The binder, a nanobody, covers a strongly basic patch on its target, where a helix rich in arginine lies beside the edge of a strand. Among the charges sit a few less polar spots, including a phenylalanine, a histidine and a glycine-valine pair. The target is ribosome-binding factor A from a member of the Patescibacteria group, a protein family that helps the small ribosomal subunit mature. All structures and binding outcomes on this page were computed by a model, not measured, so whether any of these designs really binds is unknown.

Target sequence, ribosome-binding factor A: MSGHRDQAEEALLMRLAARYIAREANRDSLITPTRATLAPGRTKATVYVSVFPDTAVESALSFLRRRQHDFFEFLKKESRLSPIPGVRFEFDLGEKNRQHLDDISRKL

Starting nanobody sequence: EVKLVESGGGLVQPGGSLRLSCAASGSTRIINAMGWYRQTPGKQRDLVADINSNGIAWYGDSVKGRFTISRDNTKNTVYLQMNSLKPEDTAVYYCYGILGKDDEYWGQGTQVTVSS

In silico complex, binder last:
């Protein structure tokens, strides 16, 4: 088990990603961080996102990829993480599948 | 205007190796991130590898351990050493680079074919 420090840092990364996205993203799509994973050594992390509508996934990931360096600078300003991880954004296919199952359950 | 030129693709037998290069011209600034995606017909582009200006590298799960990305910031050039190639690695490999917040650049792609 990676321990409580990694879980706390992963939660912080999600919150900071949400604040960054709220500040920087346009209103054409909704981009929501859903989880984060911190690699061994804590120099790299992945923040997973869900995107609405589903047709905006590729444009949302392109936007986030373009902003990876700016998000790194945001982390430096807004956190005490040491080291500051490089962050890559990925689409959360697991969250999409979970939402679909929830929708089916509600209809029944 | 930044332009990205890939080289090094081609036909190789399974188990073989290739080295891709991608040189960026038209910028005196160090490009923030450079790397490759690959695409097979009918599918979305998948990350192969990328590397930022600080040397932090990311690999797709299917290539981790077999591929190595590196860069030369003085030449704005990124290299992908591809070892232990498999037929599943057959794809068009697109170089990309990110200079600023909204400056994303893509190469035209180079074909890699792994077949006996």
């Amino acid at each position: 088990m990676s321990g409580h420090r990694d879980q706390a840092e992963e939660a912080l990364l999600m919150r900071l990603a949400a604040r960054y996205i709220a500040r920087e993203a346009n209103r054409d799509s909704l981009i929501t961080p859903t989880r984060a994973t911190l690699a061994p050594g804590r120099t790299k992390a992945t923040v997973y996102v869900s995107v609405f509508p589903d047709t905006a996934v590729e444009s949302a990931l392109s936007f986030l990829r373009r902003r990876q360096h700016d998000f790194f600078e945001f982390l430096k300003k807004e956190s005490r993480l040491s080291p500051i991880p490089g962050v890559r954004f990925e689409f959360d296919l697991g969250e999409k599948n979970r939402q679909h199952l929830d929708d089916i359950s509600r209809k029944l | 205007e930044v332009k990205l030129v890939e080289s090094g693709g081609g036909l190789v037998q399974p188990g073989g190796s290739l080295r891709l290069s991608c040189a960026a011209s038209g910028s005196t600034r160090i490009i923030n991130a450079m790397g490759w995606y690959r695409q097979t017909p009918g599918k979305q582009r998948d990350l192969v590898a990328d590397i930022n200006s600080n040397g932090i590298a990311w690999y797709g799960d299917s290539v981790k351990g077999r591929f190595t990305i590196s860069r030369d910031n003085t030449k704005n050039t990124v290299y992908l050493q591809m070892n232990s190639l498999k037929p599943e690695d057959t794809a068009v490999y697109y170089c990309y680079g990110i200079l600023g917040k909204d400056d994303e650049y893509w190469g035209q792609g180079t074909q890699v074919t792994v077949s006996s």

Numbers count along each chain as shown, not by an antibody numbering scheme. In the starting model, the binder's Trp58, in CDR2, lay over the target's Lys44, Gly86, Val87 and Arg88. CDR3 met the helix: Tyr96 and Ile98 rested on target Arg65, while the acids Asp102 and Glu104 paired with target arginines. Binder Lys101 sat between attraction to target Asp70 and repulsion from target Arg67.

## Round 1: N52W and A57V

Both replacements were in CDR2. Asn52 had no lasting contact with the target, while Ala57 used its backbone to hydrogen-bond target Lys44. With the two changes together, the binder was predicted to bind the target much more strongly than the starting design, and it became the current lead.

Trp52 now covered target Gln68, His69, Phe72 and Gly86, and Val57 kept the backbone bond to Lys44. Elsewhere, binder Asp102 gained contact with Arg67, while Ile56 lost Lys44. A large aromatic side chain probably suits the surface around Phe72 better than a small polar one, though the pair was not split.

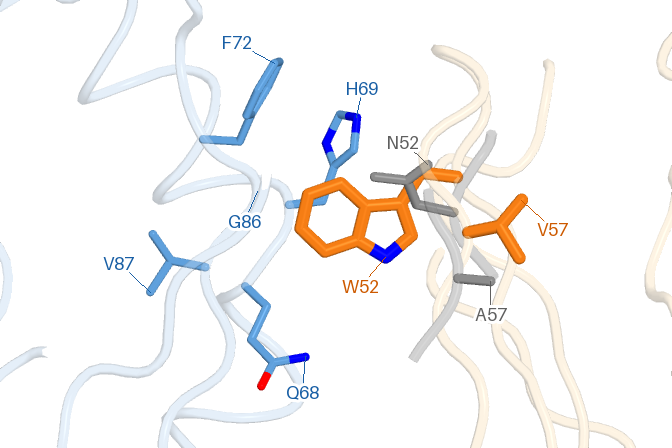
Close-up of N52W and A57V, with the old side chains in gray, the new ones in orange and target residues Gln68, His69, Phe72, Gly86 and Val87 in blue. Each close-up shows one of several predicted models, with close polar atoms joined by dashes; the text goes by what most predictions agree on, which may be fewer bonds.

## Round 2: W58F

Trp58 sits in CDR2, where its broad ring system touched target Lys44, Gly86, Val87 and Arg88. This replacement kept an aromatic ring but made it smaller. Predicted affinity decreased greatly relative to the current lead, so Trp58 stayed.

The model could not place Phe58 with any confidence, so its contacts cannot be read. The likely problem is size: phenylalanine has less surface to spread over this stretch of strand.

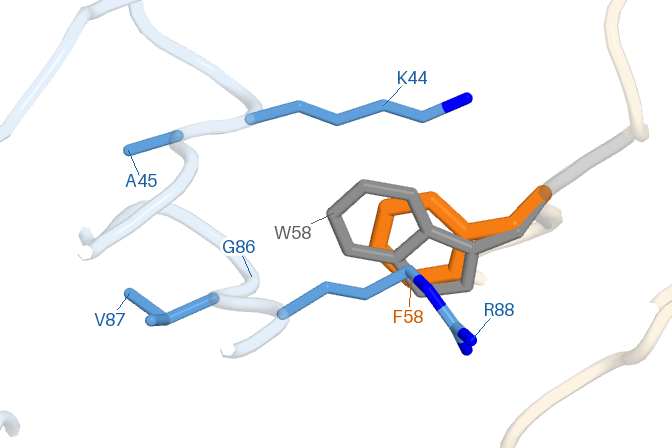
Close-up of W58F, laid onto the earlier design's pose, with target residues Lys44, Ala45, Gly86, Val87 and Arg88.

## Round 3: E104D

Glu104, in CDR3, formed a salt bridge with target Arg65 and lay against Arg66. The replacement kept the negative charge on a side chain one carbon shorter. Binding to the target rose plainly, per the model, and Asp104 was carried forward in the new lead.

Asp104 still touched Arg66, but the salt bridge to Arg65 was gone. Binder Lys101 gained a backbone hydrogen bond to Arg67, while Asp102 lost its packing there. This tally does not explain the gain; perhaps the shorter acid simply fits better.

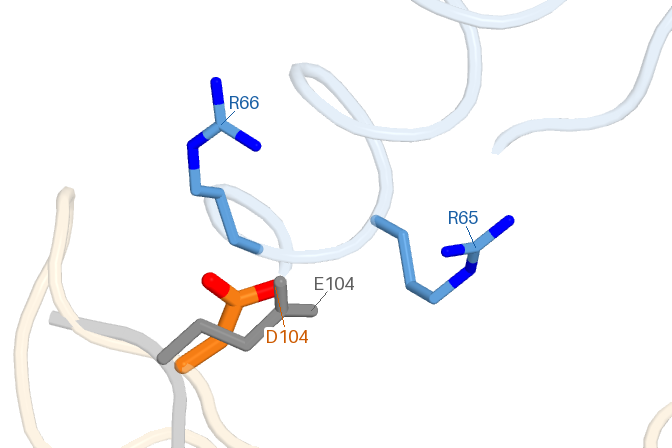
Close-up of E104D, with target residues Arg65 and Arg66.

## Round 4: I98F

Ile98 is a CDR3 residue whose greasy side chain rested on target Arg66. Phenylalanine is also hydrophobic, but bulkier and flat. In this model, the replacement appeared to leave the binder far worse at binding the target, and the lead kept Ile98.

No trustworthy position emerged for Phe98, so there are no new contacts to compare. The added bulk may not be accommodated here, since hydrophobic character was retained.

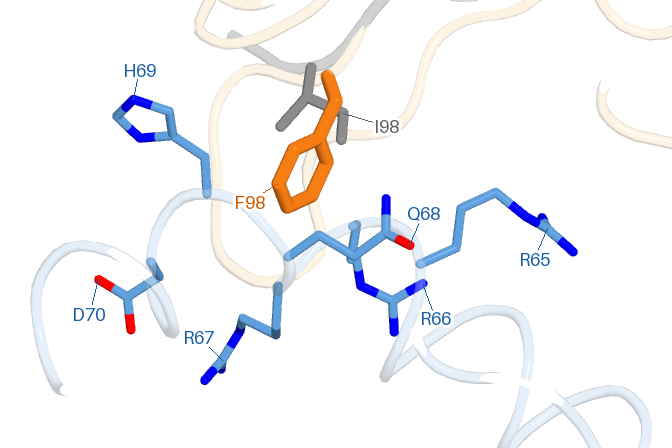
Close-up of I98F, laid onto the earlier design's pose, with target residues Arg65, Arg66, Arg67, Gln68, His69 and Asp70.

## Round 5: N32R and N54F

Asn32, in CDR1, touched target His69. Asn54, in CDR2, only grazed His69 and Phe72. One replacement brought in a positive charge, the other a large aromatic ring. The pair was predicted to bind the target much less strongly than the current lead, and neither change was kept.

Neither new side chain was placed reliably. Arginine adds positive charge facing an already basic surface, which may have contributed, but the two effects cannot be separated.

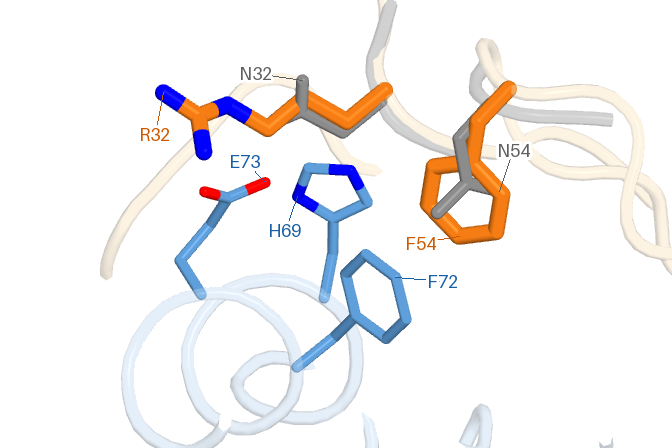
Close-up of N32R and N54F, laid onto the earlier design's pose, with target residues His69, Phe72 and Glu73.

## Round 6: W52I and N54V

Trp52, brought in during round 1, covered target Gln68, His69, Phe72 and Gly86. Its neighbor Asn54 made only marginal contact with His69 and Phe72. Both were exchanged for branched aliphatic residues. For this variant, predicted affinity decreased greatly relative to the current lead, which stayed unchanged.

The model was not confident about where Ile52 or Val54 would sit. Isoleucine offers much less surface than tryptophan, a plausible part of the loss, although the change at 54 may share the blame.

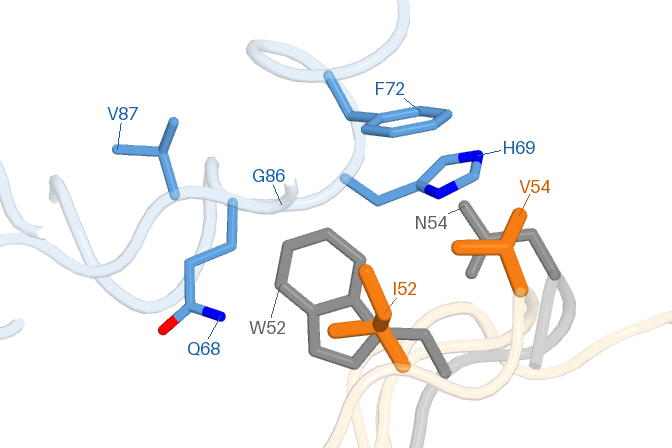
Close-up of W52I and N54V, with target residues Gln68, His69, Phe72, Gly86 and Val87.

## Round 7: W58M

This round returned to Trp58 and its contacts with target Lys44, Gly86, Val87 and Arg88. Methionine is hydrophobic and flexible, but has no ring. Binding to the target dropped sharply, per the model, and Trp58 remained in the lead.

Met58 had no dependable placement. As with phenylalanine, the smaller side chain probably cannot replace the broad face of tryptophan.

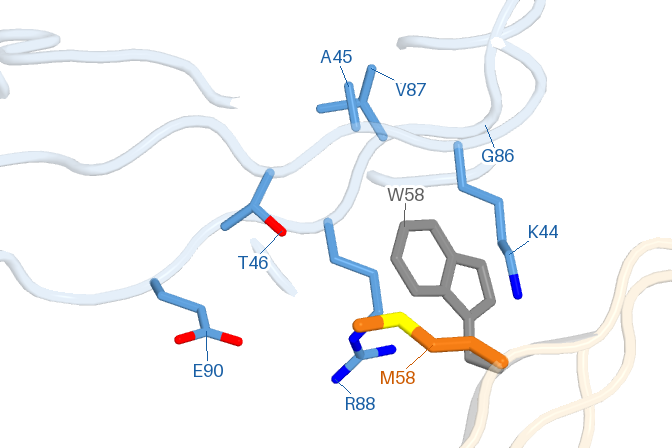
Close-up of W58M, laid onto the earlier design's pose, with target residues Lys44, Ala45, Thr46, Gly86, Val87, Arg88 and Glu90.

## Round 8: I98L and D104E

Both positions are in CDR3, and both Ile98 and Asp104 lay against target Arg66. The first replacement moved a branch point in a hydrophobic side chain; the second restored the glutamate of the starting design. In this model, the pair appeared to leave the binder far worse at binding the target, so Ile98 and Asp104 were retained.

Leu98 still touched Arg66, and Glu104 recovered its salt bridge with Arg65. However, Trp52 lost His69 and Phe72, and Lys101 lost its backbone bond to Arg67. The regained salt bridge evidently did not compensate in the model, but the cost cannot be divided between the two changes.

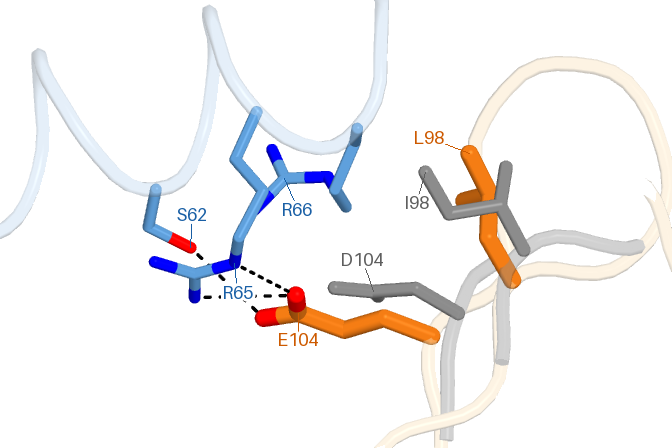
Close-up of I98L and D104E, with target residues Ser62, Arg65 and Arg66.

## Round 9: D104Y

Asp104 set a negative charge against target Arg66. Tyrosine replaced it with a large, neutral aromatic side chain. This variant was predicted to bind the target less strongly than the current lead, by a plain margin, and Asp104 stayed.

Tyr104 also touched Arg66, but binder Tyr96 lost its contact with Arg65. Losing an acid beside an arginine is the likeliest reason.

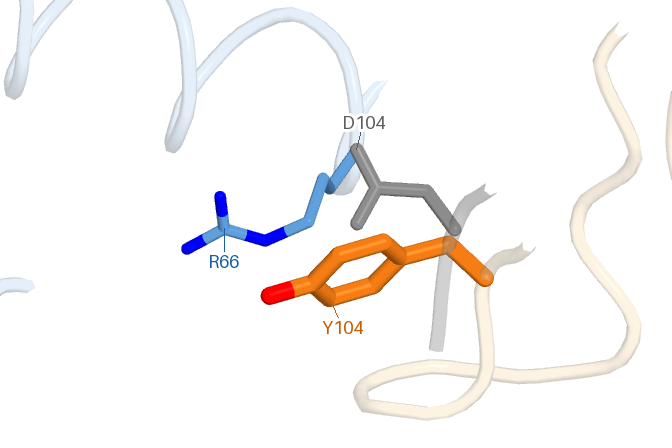
Close-up of D104Y, with target residue Arg66.

## Round 10: V57I and D104N

Val57 held target Lys44 through its backbone, and Asp104 rested against Arg66. One replacement added a carbon to a hydrophobic side chain; the other removed a charge at nearly constant size. Predicted affinity was greatly decreased relative to the current lead, which was left as it stood.

The listed contacts did not change: Ile57 kept the backbone bond and Asn104 still met Arg66. They therefore do not explain the size of the drop. Loss of the negative charge near Arg66 is a reasonable suspect, but the pair leaves it unproven.

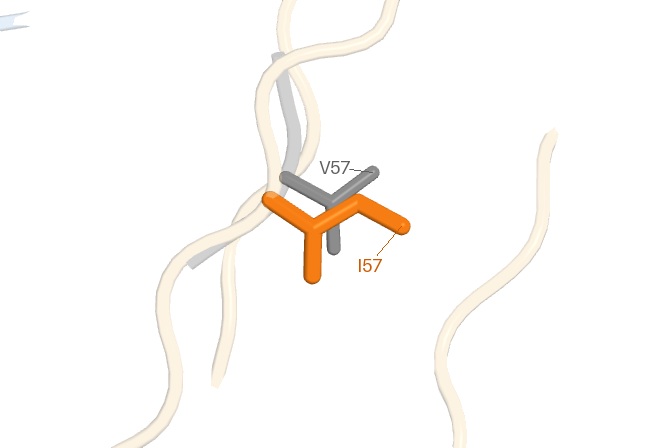
Close-up of V57I, where no target residue is close enough to be drawn.

## Round 11: W58V and Y96K

Trp58 covered target Lys44, Gly86, Val87 and Arg88, while Tyr96, in CDR3, lay on Arg65. The replacements put a small aliphatic residue at the first position and a positive charge at the second. Binding to the target dropped heavily, per the model, and neither was adopted.

Neither side chain could be located with confidence. Valine is much smaller than tryptophan, and lysine would bring like charge toward Arg65; either could hurt, and this round does not say which mattered more.

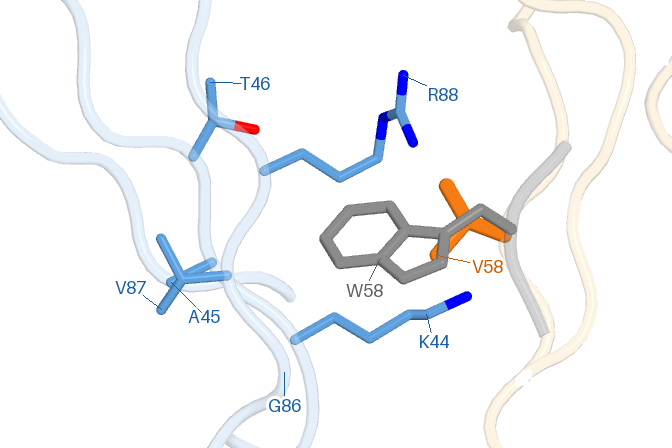
Close-up of W58V, laid onto the earlier design's pose, with target residues Lys44, Ala45, Thr46, Gly86, Val87, Arg88 and Glu90.

## Round 12: W52F and V57A

Trp52 spanned target Gln68, His69, Phe72 and Gly86, and Val57 supplied the backbone bond to Lys44. Phenylalanine kept an aromatic ring at 52, while alanine restored the starting residue at 57. In this model, the variant appeared far worse at binding the target than the lead, which kept both of its residues.

The positions of Phe52 and Ala57 were too uncertain to read. Reduced size at 52 may matter, as it may have in round 6, but here too a second change came with it.

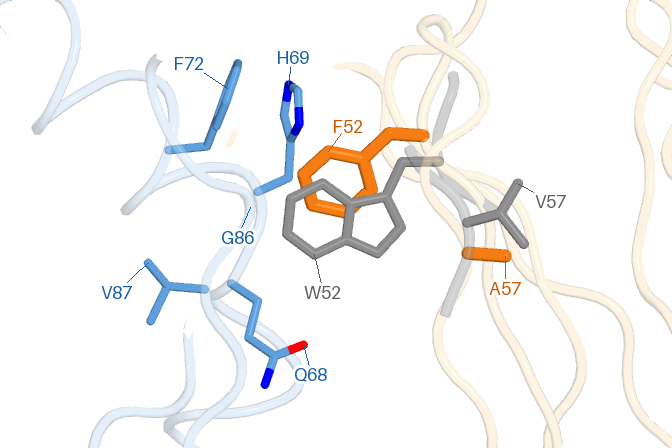
Close-up of W52F and V57A, with target residues Gln68, His69, Phe72, Gly86 and Val87.

## Round 13: W58Y

Trp58, still over target Lys44, Gly86, Val87 and Arg88, was exchanged for tyrosine, a smaller aromatic residue with a hydroxyl group. The binder was predicted to bind the target much less strongly, and the lead did not change.

Tyr58 could not be placed reliably. Since the hydroxyl did not rescue the smaller ring, the size of tryptophan again seems the best explanation.

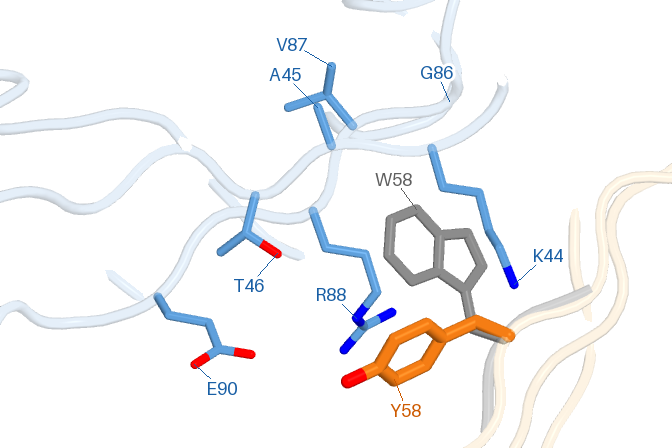
Close-up of W58Y, laid onto the earlier design's pose, with target residues Lys44, Ala45, Thr46, Gly86, Val87, Arg88 and Glu90.

## Round 14: Y96K

Tyr96 rested on target Arg65. This time its replacement by lysine was made alone. Predicted affinity decreased greatly relative to the current lead, and Tyr96 was kept.

Lys96 made no lasting contact with the target. The framework residues Tyr37 and Leu47 also lost their packing against Arg65 and Arg88. Repulsion between lysine and the nearby arginine is the probable cause.

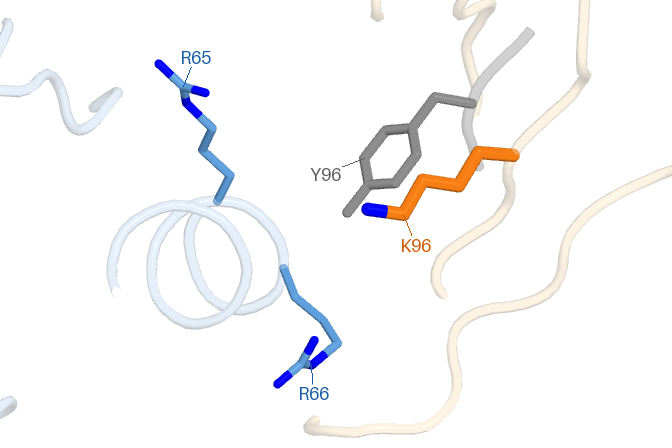
Close-up of Y96K, with target residues Arg65 and Arg66.

## Round 15: N54D

Asn54 made only slight contact with target His69 and Phe72. Aspartate is almost the same size but negatively charged. Binding to the target fell steeply, per the model, and Asn54 stayed in place.

Asp54 grazed the same two residues. Around it, though, Trp52 and Ile56 lost Phe72, and Trp58 lost Gly86. A charge placed near hydrophobic Phe72 may be poorly tolerated, despite the basic surroundings.

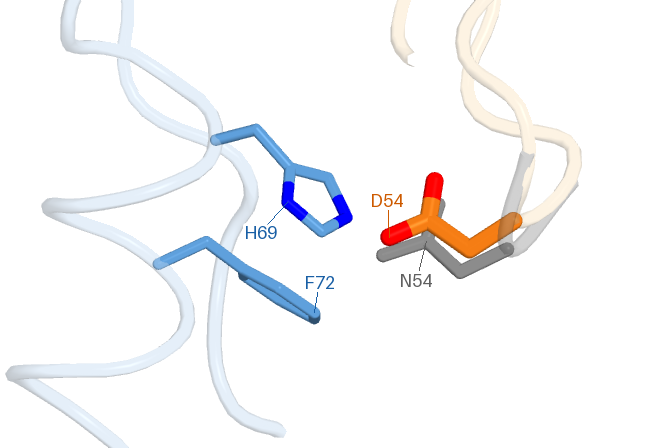
Close-up of N54D, with target residues His69 and Phe72.

## Round 16: N32L and A33S

Both replacements were in CDR1. Asn32 touched target His69, while its neighbor Ala33 had no lasting contact. Leucine made the first position hydrophobic, and serine gave the second a hydroxyl group. In this model, the pair appeared to leave the binder plainly better at binding the target, and both were carried into the new lead.

Leu32 stayed against His69, and Ser33 both touched that histidine and hydrogen-bonded to it. Binder Ile98 reached His69 as well, while Ile56 lost Phe72 and Lys101 lost its backbone bond to Arg67. Fuller contact around His69 probably helped, but credit belongs to the pair.

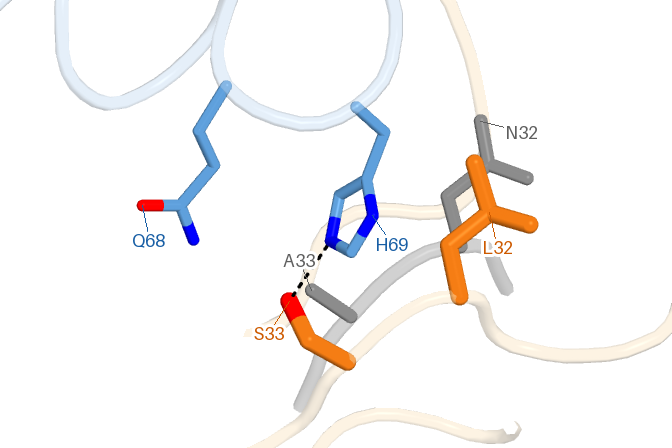
Close-up of N32L and A33S, with target residues Gln68 and His69.

## The final design

The round 16 variant was the overall best, predicted to bind far more strongly than the starting design. It carries N32L, A33S, N52W, A57V and E104D.

Final nanobody sequence: EVKLVESGGGLVQPGGSLRLSCAASGSTRIILSMGWYRQTPGKQRDLVADIWSNGIVWYGDSVKGRFTISRDNTKNTVYLQMNSLKPEDTAVYYCYGILGKDDDYWGQGTQVTVSS

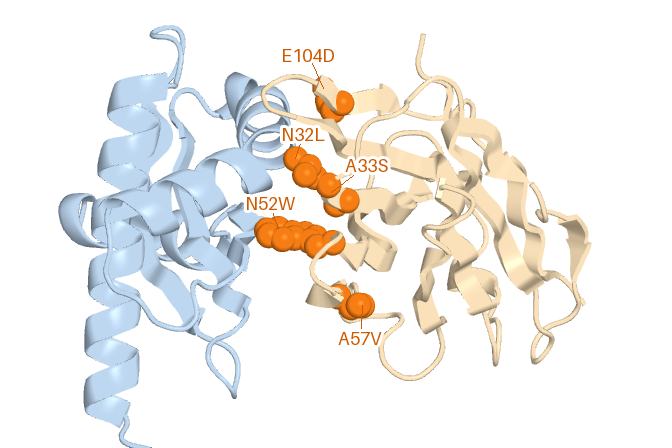
The whole final complex, with the target in pale blue, the binder in pale orange and the side chains that differ from the start as orange spheres.

## What this target wants from a binder

The predictions favor a broad aromatic anchor at binder position 58, over target Lys44, Ala45, Gly86, Val87 and Arg88. Tryptophan is the clearest preference: phenylalanine, tyrosine and methionine each failed to match it alone, and valine did so in a pair. Tryptophan is also favored at 52, against Gln68, His69, Phe72 and Gly86, though every change there came with another.

Against the arginine-rich helix, the predictions favor aspartate at 104. Glutamate was weaker in the direct comparison, and tyrosine was weaker too; asparagine appeared only in a losing pair. Tyrosine suits 96, beside Arg65, where lysine should be avoided. Isoleucine is preferred at 98: phenylalanine was much worse, while the evidence against leucine is shared with another change.

Around His69, leucine at 32 and serine at 33 are favored as a pair, while arginine at 32 is suspect. Asparagine at 54 is best left alone, with aspartate the clearest change to avoid. Valine at 57 belongs to the best design, but its own contribution was never isolated. Asp50 and Asp102 also form modelled salt bridges with target arginines, which fits the basic surface, but neither was varied.